Q: What is the target?

A: A response regulator receiver domain-containing protein from Flavisolibacter ginsengisoli, possibly just one domain of it. The site spans a short strand, nearby loops and flanking helices.

Q: The target sequence is: MNYLLQTIFEKEYRFVPVADVFQATHQLRINKQIGALIVDVDFQPQQSWELIQHIKSSRLFKIPVIVLATENNDSVKQKSYEFELDEIFFKPFNPVDLIAAIKNLTSETMLSNV

The starting nanobody, numbered sequentially rather than by an antibody scheme, is: QVQLVESGGGLVQAGDSLTLSCAASGRTFSTKAMGWFRQHPGKEREFVASINWVRDKTYYADSVKGRFTISRDDVKNMVYLQMNSLKPEDTAVYYCAAARFSSNVIRESAYDYWGQGTQVTVSS

Folding the sequences together gives this model.
């Protein structure tokens, strides 16, 4: 299951599940508080990479993309160059580390927009 | 493309201290973490220590906690491993590694670039 991350209050986050490109783009249009995309590329890999491609190539949405994958998924490294991914977490991972990386990426995005 | 060169290895006695250095060159601003691994004779390479750019968070293998300290110098693109209270069990080839991502930095598979290694030998 792929997720959009919504900031509810200053440091509180909400995961919005999305199943495909259509749901993801719909949520991004109606919810301006979404600040990241989290994609598990082991789940339905073709659809997951299509979602990543759509978001990273979009001129309308400029959000970080974080990939979750098994450690031995060799295509992830190559595709990470192709799409300029923002982060990759190999399973199993510590959820605290995921949240910390998301906080760092959203801070960097806001700083570069100044 | 990032190149890594380790230095500072050598022969020391148990209880001595030693500092390893790793110089990074090339597209170093694209890396978000660096770490040290070591390979004992006849064994697989194992994690020693790492540091990432997210709050400069550091990680240590249990066998080195309290004795080893990893640090970095952003300006010089250097990472250091201060090794105190060395034991014969610390004898290994030490490898510097760099990663494009800040996550999973205790796992060998997270690292995209590797140095050639430097030998550390601790005699009893």
């Amino acid at each position: 299951m792929n997720y959009l991350l919504q900031t509810i209050f200053e440091k509180e986050y909400r995961f919005v599940p999305v199943a495909d490109v259509f749901q993801a783009t719909h949520q991004l249009r109606i919810n301006k508080q979404i600040g990241a995309l989290i994609v598990d590329v082991d789940f339905q890999p073709q659809q997951s990479w299509e979602l990543i491609q759509h978001i990273k190539s979009s001129r309308l949405f400029k959000i970080p993309v974080i990939v979750l994958a098994t450690e031995n998924n060799d295509s992830v490294k190559q595709k990470s160059y192709e799409f300029e991914l923002d982060e990759i977490f190999f399973k199993p991972f510590n959820p605290v580390d995921l949240i910390a990386a998301i906080k760092n990426l959203t801070s960097e995005t806001m700083l570069s927009n100044v | 493309q990032v190149q890594l060169v380790e230095s500072g290895g050598g022969l020391v006695q148990a209880g001595d201290s030693l500092t390893l250095s790793c110089a990074a060159s090339g597209r170093t601003f694209s890396t978000k973490a660096m770490g040290w691994f070591r390979q004992h004779p006849g064994k697989e390479r194992e994690f020693v220590a790492s540091i990432n750019w997210v709050r400069d968070k550091t990680y240590y293998a249990d066998s080195v906690k309290g004795r080893f300290t990893i640090s970095r110098d952003d300006v010089k693109n250097m990472v250091y491993l201060q090794m105190n209270s060395l034991k014969p069990e610390d004898t290994a080839v030490y490898y510097c590694a760099a990663a494009r991502f800040s996550s999973n930095v205790i796992r060998e598979s997270a690292y995209d670039y590797w140095g050639q290694g430097t030998q550390v030998t601790v005699s009893s």

How are its mutants judged?

A: Each is compared with the baseline, the best design so far. Both the structures and the binding outcomes are computed, not measured.

Q: Binder Arg55, in CDR2, has no steady target contact. Is Arg55→Ala predicted to bind more strongly than the baseline?

A: Yes, and it becomes the baseline. Ala55 grazes target Asp97 and Ala100, while binder Ser103 shifts its backbone partner from target Ile88 to Phe90 and a few other contacts fade. A small side chain may fit more easily beside this helix.

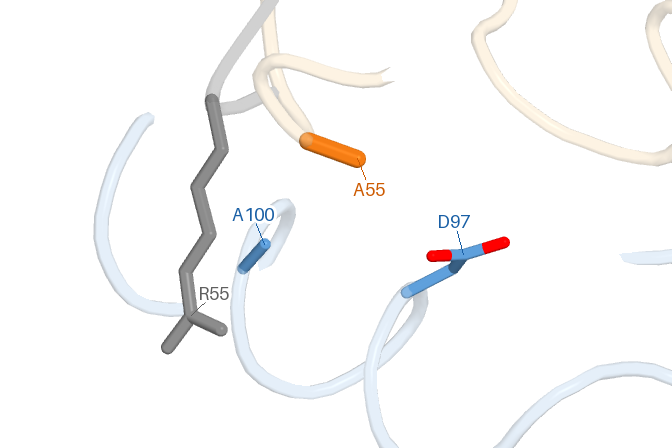
Arg55→Ala near target Asp97 and Ala100, with the old binder overlaid on the new pose (old side chain gray, new orange, target blue). Throughout, dashed lines are the polar contacts of just the one model drawn; the text goes by what most predictions agree on, which may be fewer bonds.

Q: In CDR3, Arg100 hydrogen-bonds to target Ser80 and rests against Tyr81. Is predicted binding stronger or weaker with Arg100→Pro?

A: Much weaker, with no reliable pose. Proline cannot donate that hydrogen bond and may also distort the loop.

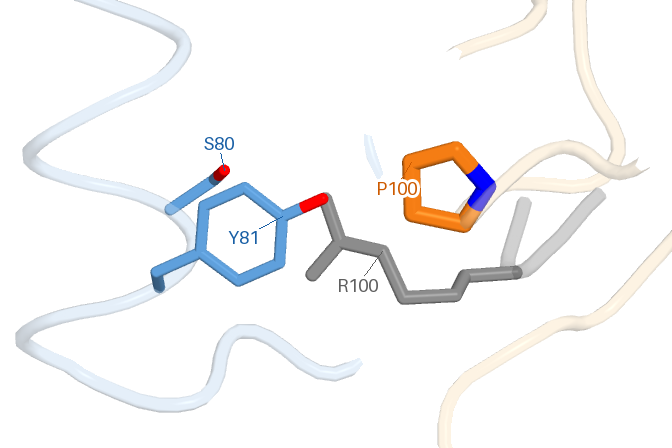
Arg100→Pro with target Ser80 and Tyr81.

Q: CDR3's Phe101 lies against target Ser80, Asp86, Glu87 and Ile88. Ser103 contacts target Phe89 and hydrogen-bonds to Phe90's backbone. Might Phe101→Asn with Ser103→Val be expected to bind more poorly?

A: Yes, far more poorly, and the placement becomes uncertain. Losing the ring or adding a branched side chain beside the strand could each be responsible.

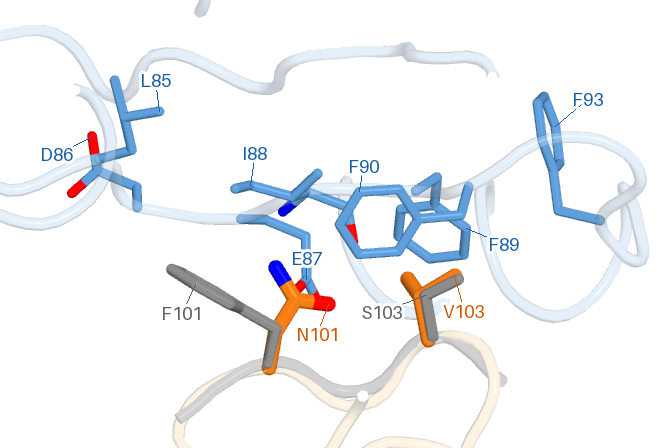
Phe101→Asn and Ser103→Val overlaid on the earlier pose, with target Leu85 through Phe90.

Q: With Ser103 still against target Phe89 and Phe90, does Ser103→Gly improve the binder?

A: It appears so in the prediction, and this is the new baseline. Gly103 only brushes target Glu87, Ile88 and Phe89, while binder Ser109 regains a backbone hydrogen bond to target Lys77. Room or backbone flexibility may matter more here than serine's contacts.

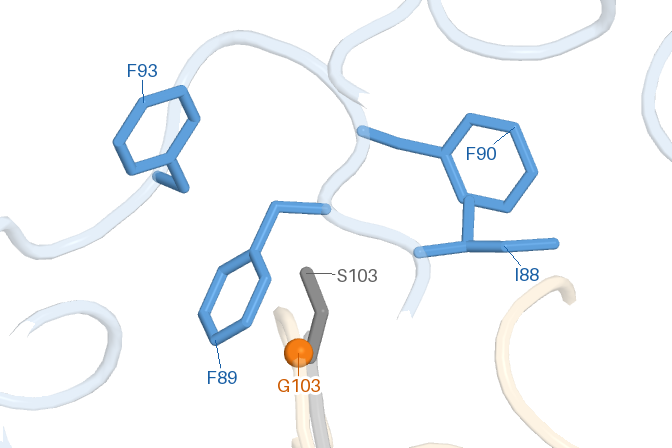
Ser103→Gly with target Ile88, Phe89, Phe90 and Phe93.

Q: Rate Gly103→Ile, at that light contact with target Glu87 through Phe89: helps, hurts or neutral?

A: It hurts predicted binding badly, leaving no dependable pose. Despite the hydrophobic neighbors, isoleucine probably cannot fit so near the strand.

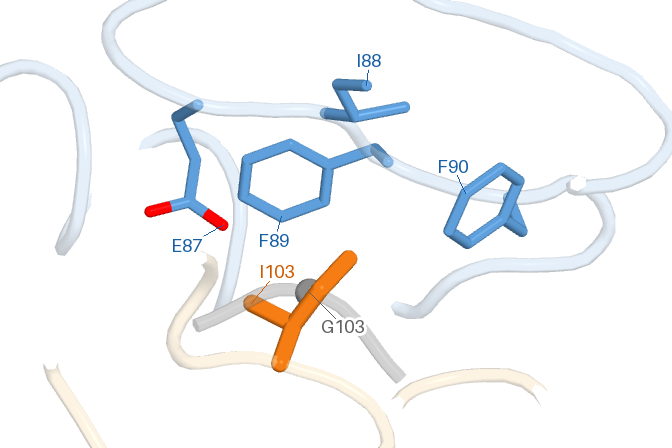
Gly103→Ile with target Glu87 through Phe90.

Q: Arg100 contacts target Ser80 and Tyr81, and CDR3's Ser102 hydrogen-bonds to target Glu87 through both backbone and side chain. How does predicted binding shift, if at all, with Arg100→Phe plus Ser102→Ala?

A: Sharply downward, without a trustworthy pose. Both substitutions remove side-chain hydrogen-bond donors, but their effects cannot be separated.

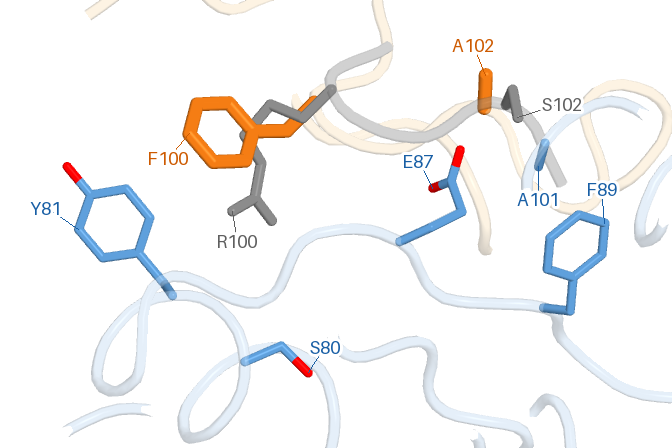
Arg100→Phe and Ser102→Ala with target Ser80, Tyr81, Glu87 and Phe89.

Q: Neither Trp53 in CDR2 nor Ile106 in CDR3 touches the target consistently. Is Trp53→Phe with Ile106→Gly a stronger binder in the model?

A: Yes, stronger, and both join the baseline. Neither new residue makes steady contact either, so the contacts don't explain the gain.

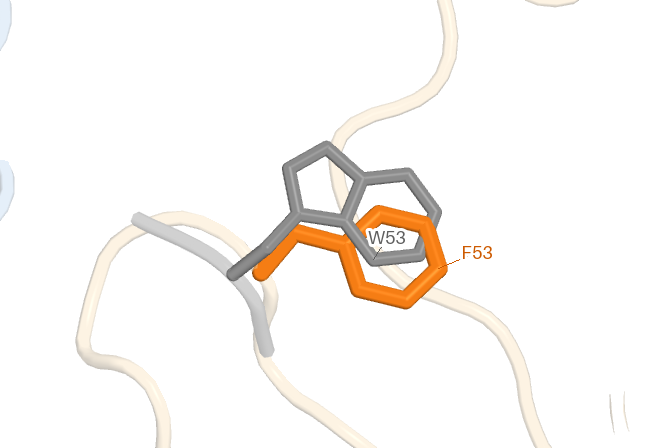
Trp53→Phe, with no target residue close enough to draw.

Q: Ser102 bonds to target Glu87, and Gly103 skims Glu87 through Phe89. For Ser102→Arg with Gly103→Tyr, is expected binding stronger or weaker?

A: Far weaker, and no pose is convincing. Arginine could in principle pair with glutamate, but two large side chains probably overcrowd this stretch.

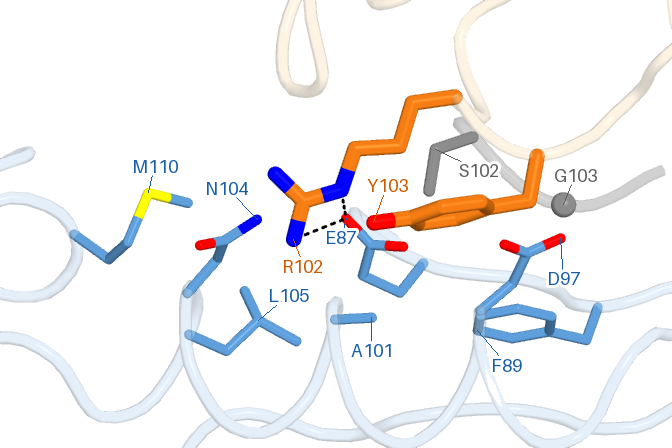
Ser102→Arg and Gly103→Tyr with target Glu87, Phe89, Asp97 and Ala101.

Q: Might Ser102→Thr, at those same hydrogen bonds to target Glu87, be expected to bind more poorly?

A: Yes, poorer binding is expected. Thr102 keeps both bonds and also presses against Glu87. Its extra methyl group may be awkward in a tight space.

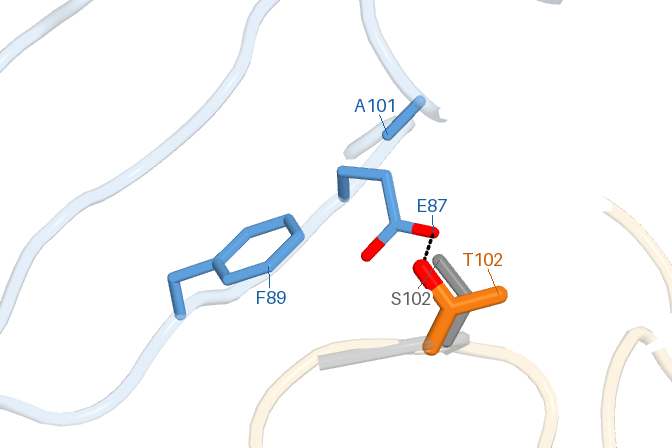
Ser102→Thr with target Glu87, Phe89 and Ala101.

Q: CDR3's Tyr111 just reaches target Lys77. Is the binder improved by Tyr111→Trp?

A: Apparently not; predicted binding is about the same, so the baseline stays. Trp111 has no steady contact, suggesting a peripheral position. Binder Arg107 adds contacts with target Thr70 and Phe90, and binder Ser109 with target Asn72, to no net benefit.

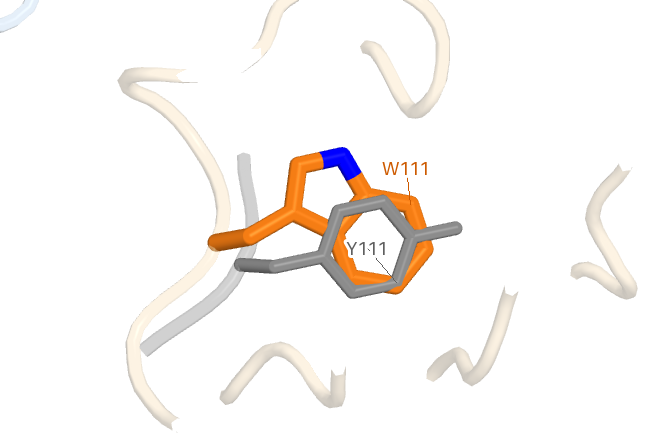
Tyr111→Trp, with no target residue near enough to show.

Q: Ser102 still hydrogen-bonds to target Glu87. Does Ser102→Asp help, hurt or make no difference?

A: It hurts greatly in the prediction, and no pose is reliable. Aspartate probably repels Glu87, where serine offers a small, neutral donor.

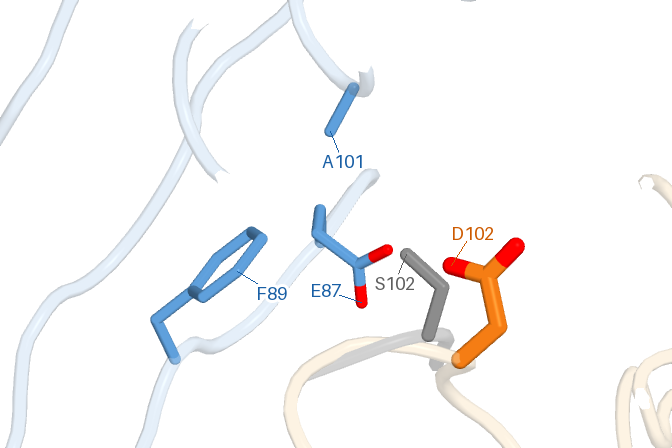
Ser102→Asp with target Glu87, Phe89 and Ala101.

Q: Ala55 grazes target Asp97 and Ala100, and Gly103 brushes Glu87 through Phe89. Which way, if any, does modelled binding move with Ala55→Asp plus Gly103→Ser?

A: Steeply downward, with the placement unresolved. Earlier baselines tolerate Ser103, which hints at repulsion between Asp55 and target Asp97. However, glycine is preferred at 103, so both may contribute.

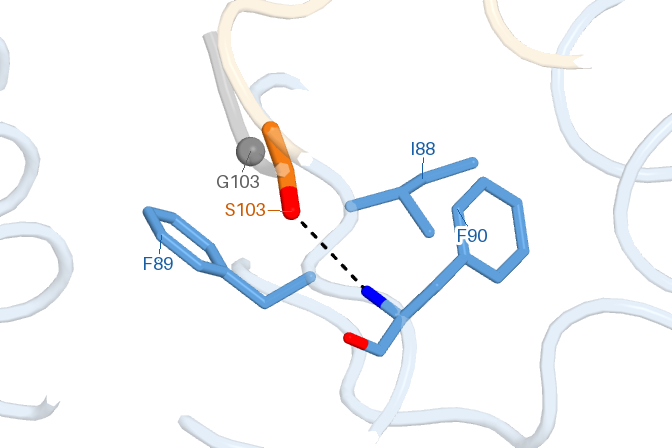
Gly103→Ser with target Ile88, Phe89 and Phe90.

Q: CDR2's Val54 sits against target Ala101 and Asn104. Is Val54→Asn predicted to bind more strongly?

A: No, much more weakly. Asn54 keeps that packing and hydrogen-bonds to target Glu87 and Asn104, but binder Lys32 loses its salt bridge to Glu87. The new bonds may not repay that loss and the cost of burying a polar group.

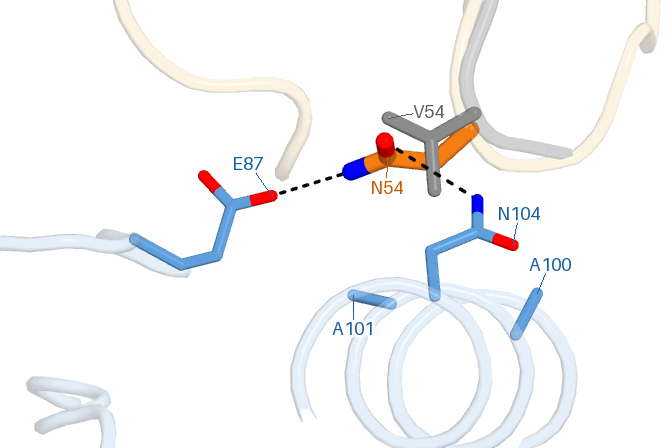
Val54→Asn with target Glu87, Ala100, Ala101 and Asn104.

Q: Arg100 meets target Ser80 and Tyr81, while Phe101 nestles among target Ser80 and Leu85 through Ile88. Is predicted binding stronger or weaker with Arg100→Phe and Phe101→Arg?

A: Far weaker, with no credible pose. The swap preserves composition, suggesting that the exact placement of the donor, the ring or both matters.

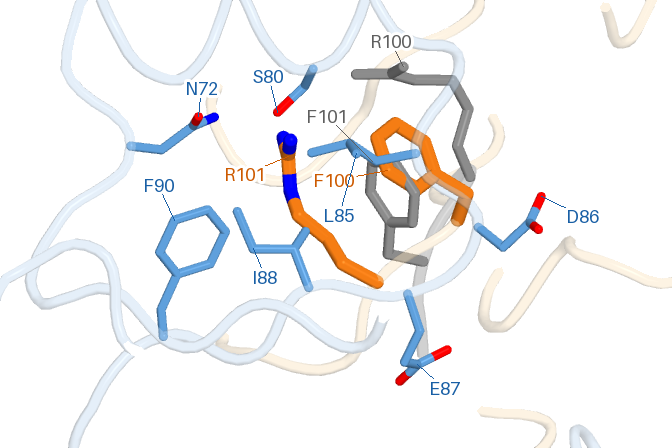
Arg100→Phe and Phe101→Arg with target Ser80 and Leu85 through Ile88.

Q: Thr31 in CDR1 and Ala110 in CDR3 lack steady target contacts. Might Thr31→Ile with Ala110→Gly be expected to bind more poorly?

A: No, it should bind better, and it becomes the baseline. Ile31 makes no steady contact, and Gly110 lightly touches target Phe90. Binder Asn104 trades a hydrogen bond to target Pro92's backbone for one to Ile88's and packs against Phe89, while binder Arg107 settles against target Phe90. CDR3 may seat better, though neither substitution can be credited alone.

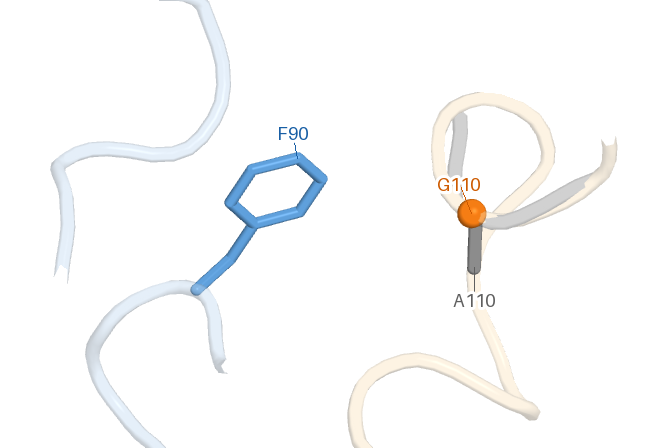
Ala110→Gly with target Phe90.

Q: Ala55 lightly touches target Asp97 and Ala100, as Gly110 does target Phe90. Does Ala55→Arg with Gly110→Ala improve the binder?

A: It appears not; predicted binding worsens greatly. Arg55 forms a salt bridge with target Asp97, but binder Lys57 loses its own. Ala110 packs against target Phe90, while binder Asn104 returns to target Pro92, giving up Ile88 and Phe89. The added contacts seem to displace more useful ones, though the cost cannot be assigned to either substitution.

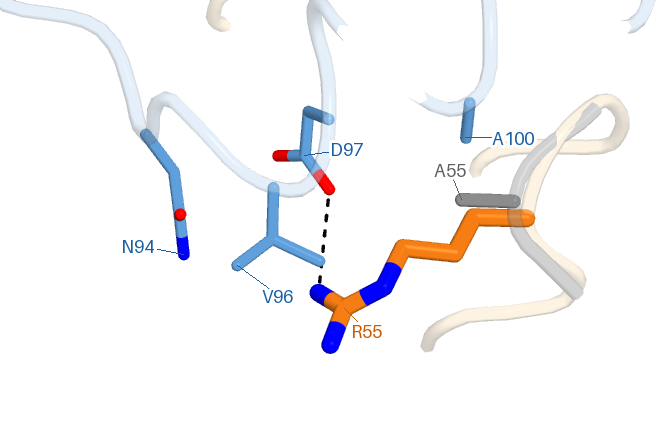
Ala55→Arg with target Asn94, Val96, Asp97 and Ala100.

Q: Which design is best overall?

A: The one carrying Thr31→Ile, Trp53→Phe, Arg55→Ala, Ser103→Gly, Ile106→Gly and Ala110→Gly. It is predicted to bind far better than the start, with moderate confidence in its interface.

Its sequence is: QVQLVESGGGLVQAGDSLTLSCAASGRTFSIKAMGWFRQHPGKEREFVASINFVADKTYYADSVKGRFTISRDDVKNMVYLQMNSLKPEDTAVYYCAAARFSGNVGRESGYDYWGQGTQVTVSS

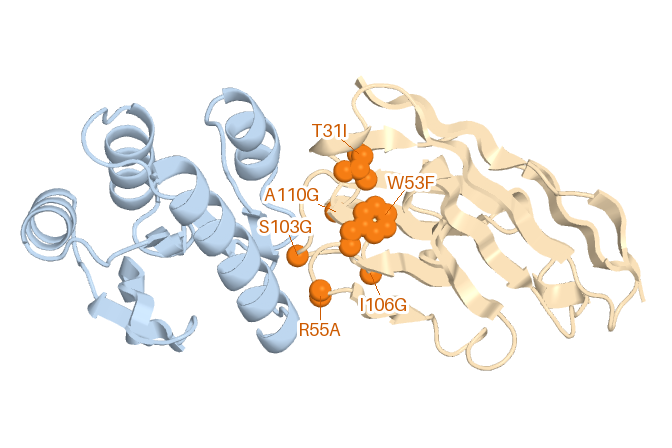
The final complex, with the target pale blue, the binder pale orange and side chains that differ from the start as orange spheres.

Q: What does this target want from a binder?

A: The predictions favor a CDR3 lying close along the target strand from Glu87 to Phe90. That means arginine at binder position 100 for target Ser80 and Tyr81, probably an aromatic ring at 101, serine's small hydroxyl at 102 for target Glu87, and glycine at 103. In CDR2, they favor nonpolar valine at 54 and small alanine at 55 beside the target helix.

Other modelled contacts are never tested by substitution. Binder Asn104 bonds to the strand's backbone, Arg107 and Ser109 engage target Glu71, Lys32 pairs with target Glu87, and Lys57 and Tyr59 meet target Asp97.

The predictions disfavor bulk at 102 and 103, proline at 100, an acid facing target Glu87 or possibly Asp97, and new polar contacts that displace existing salt bridges.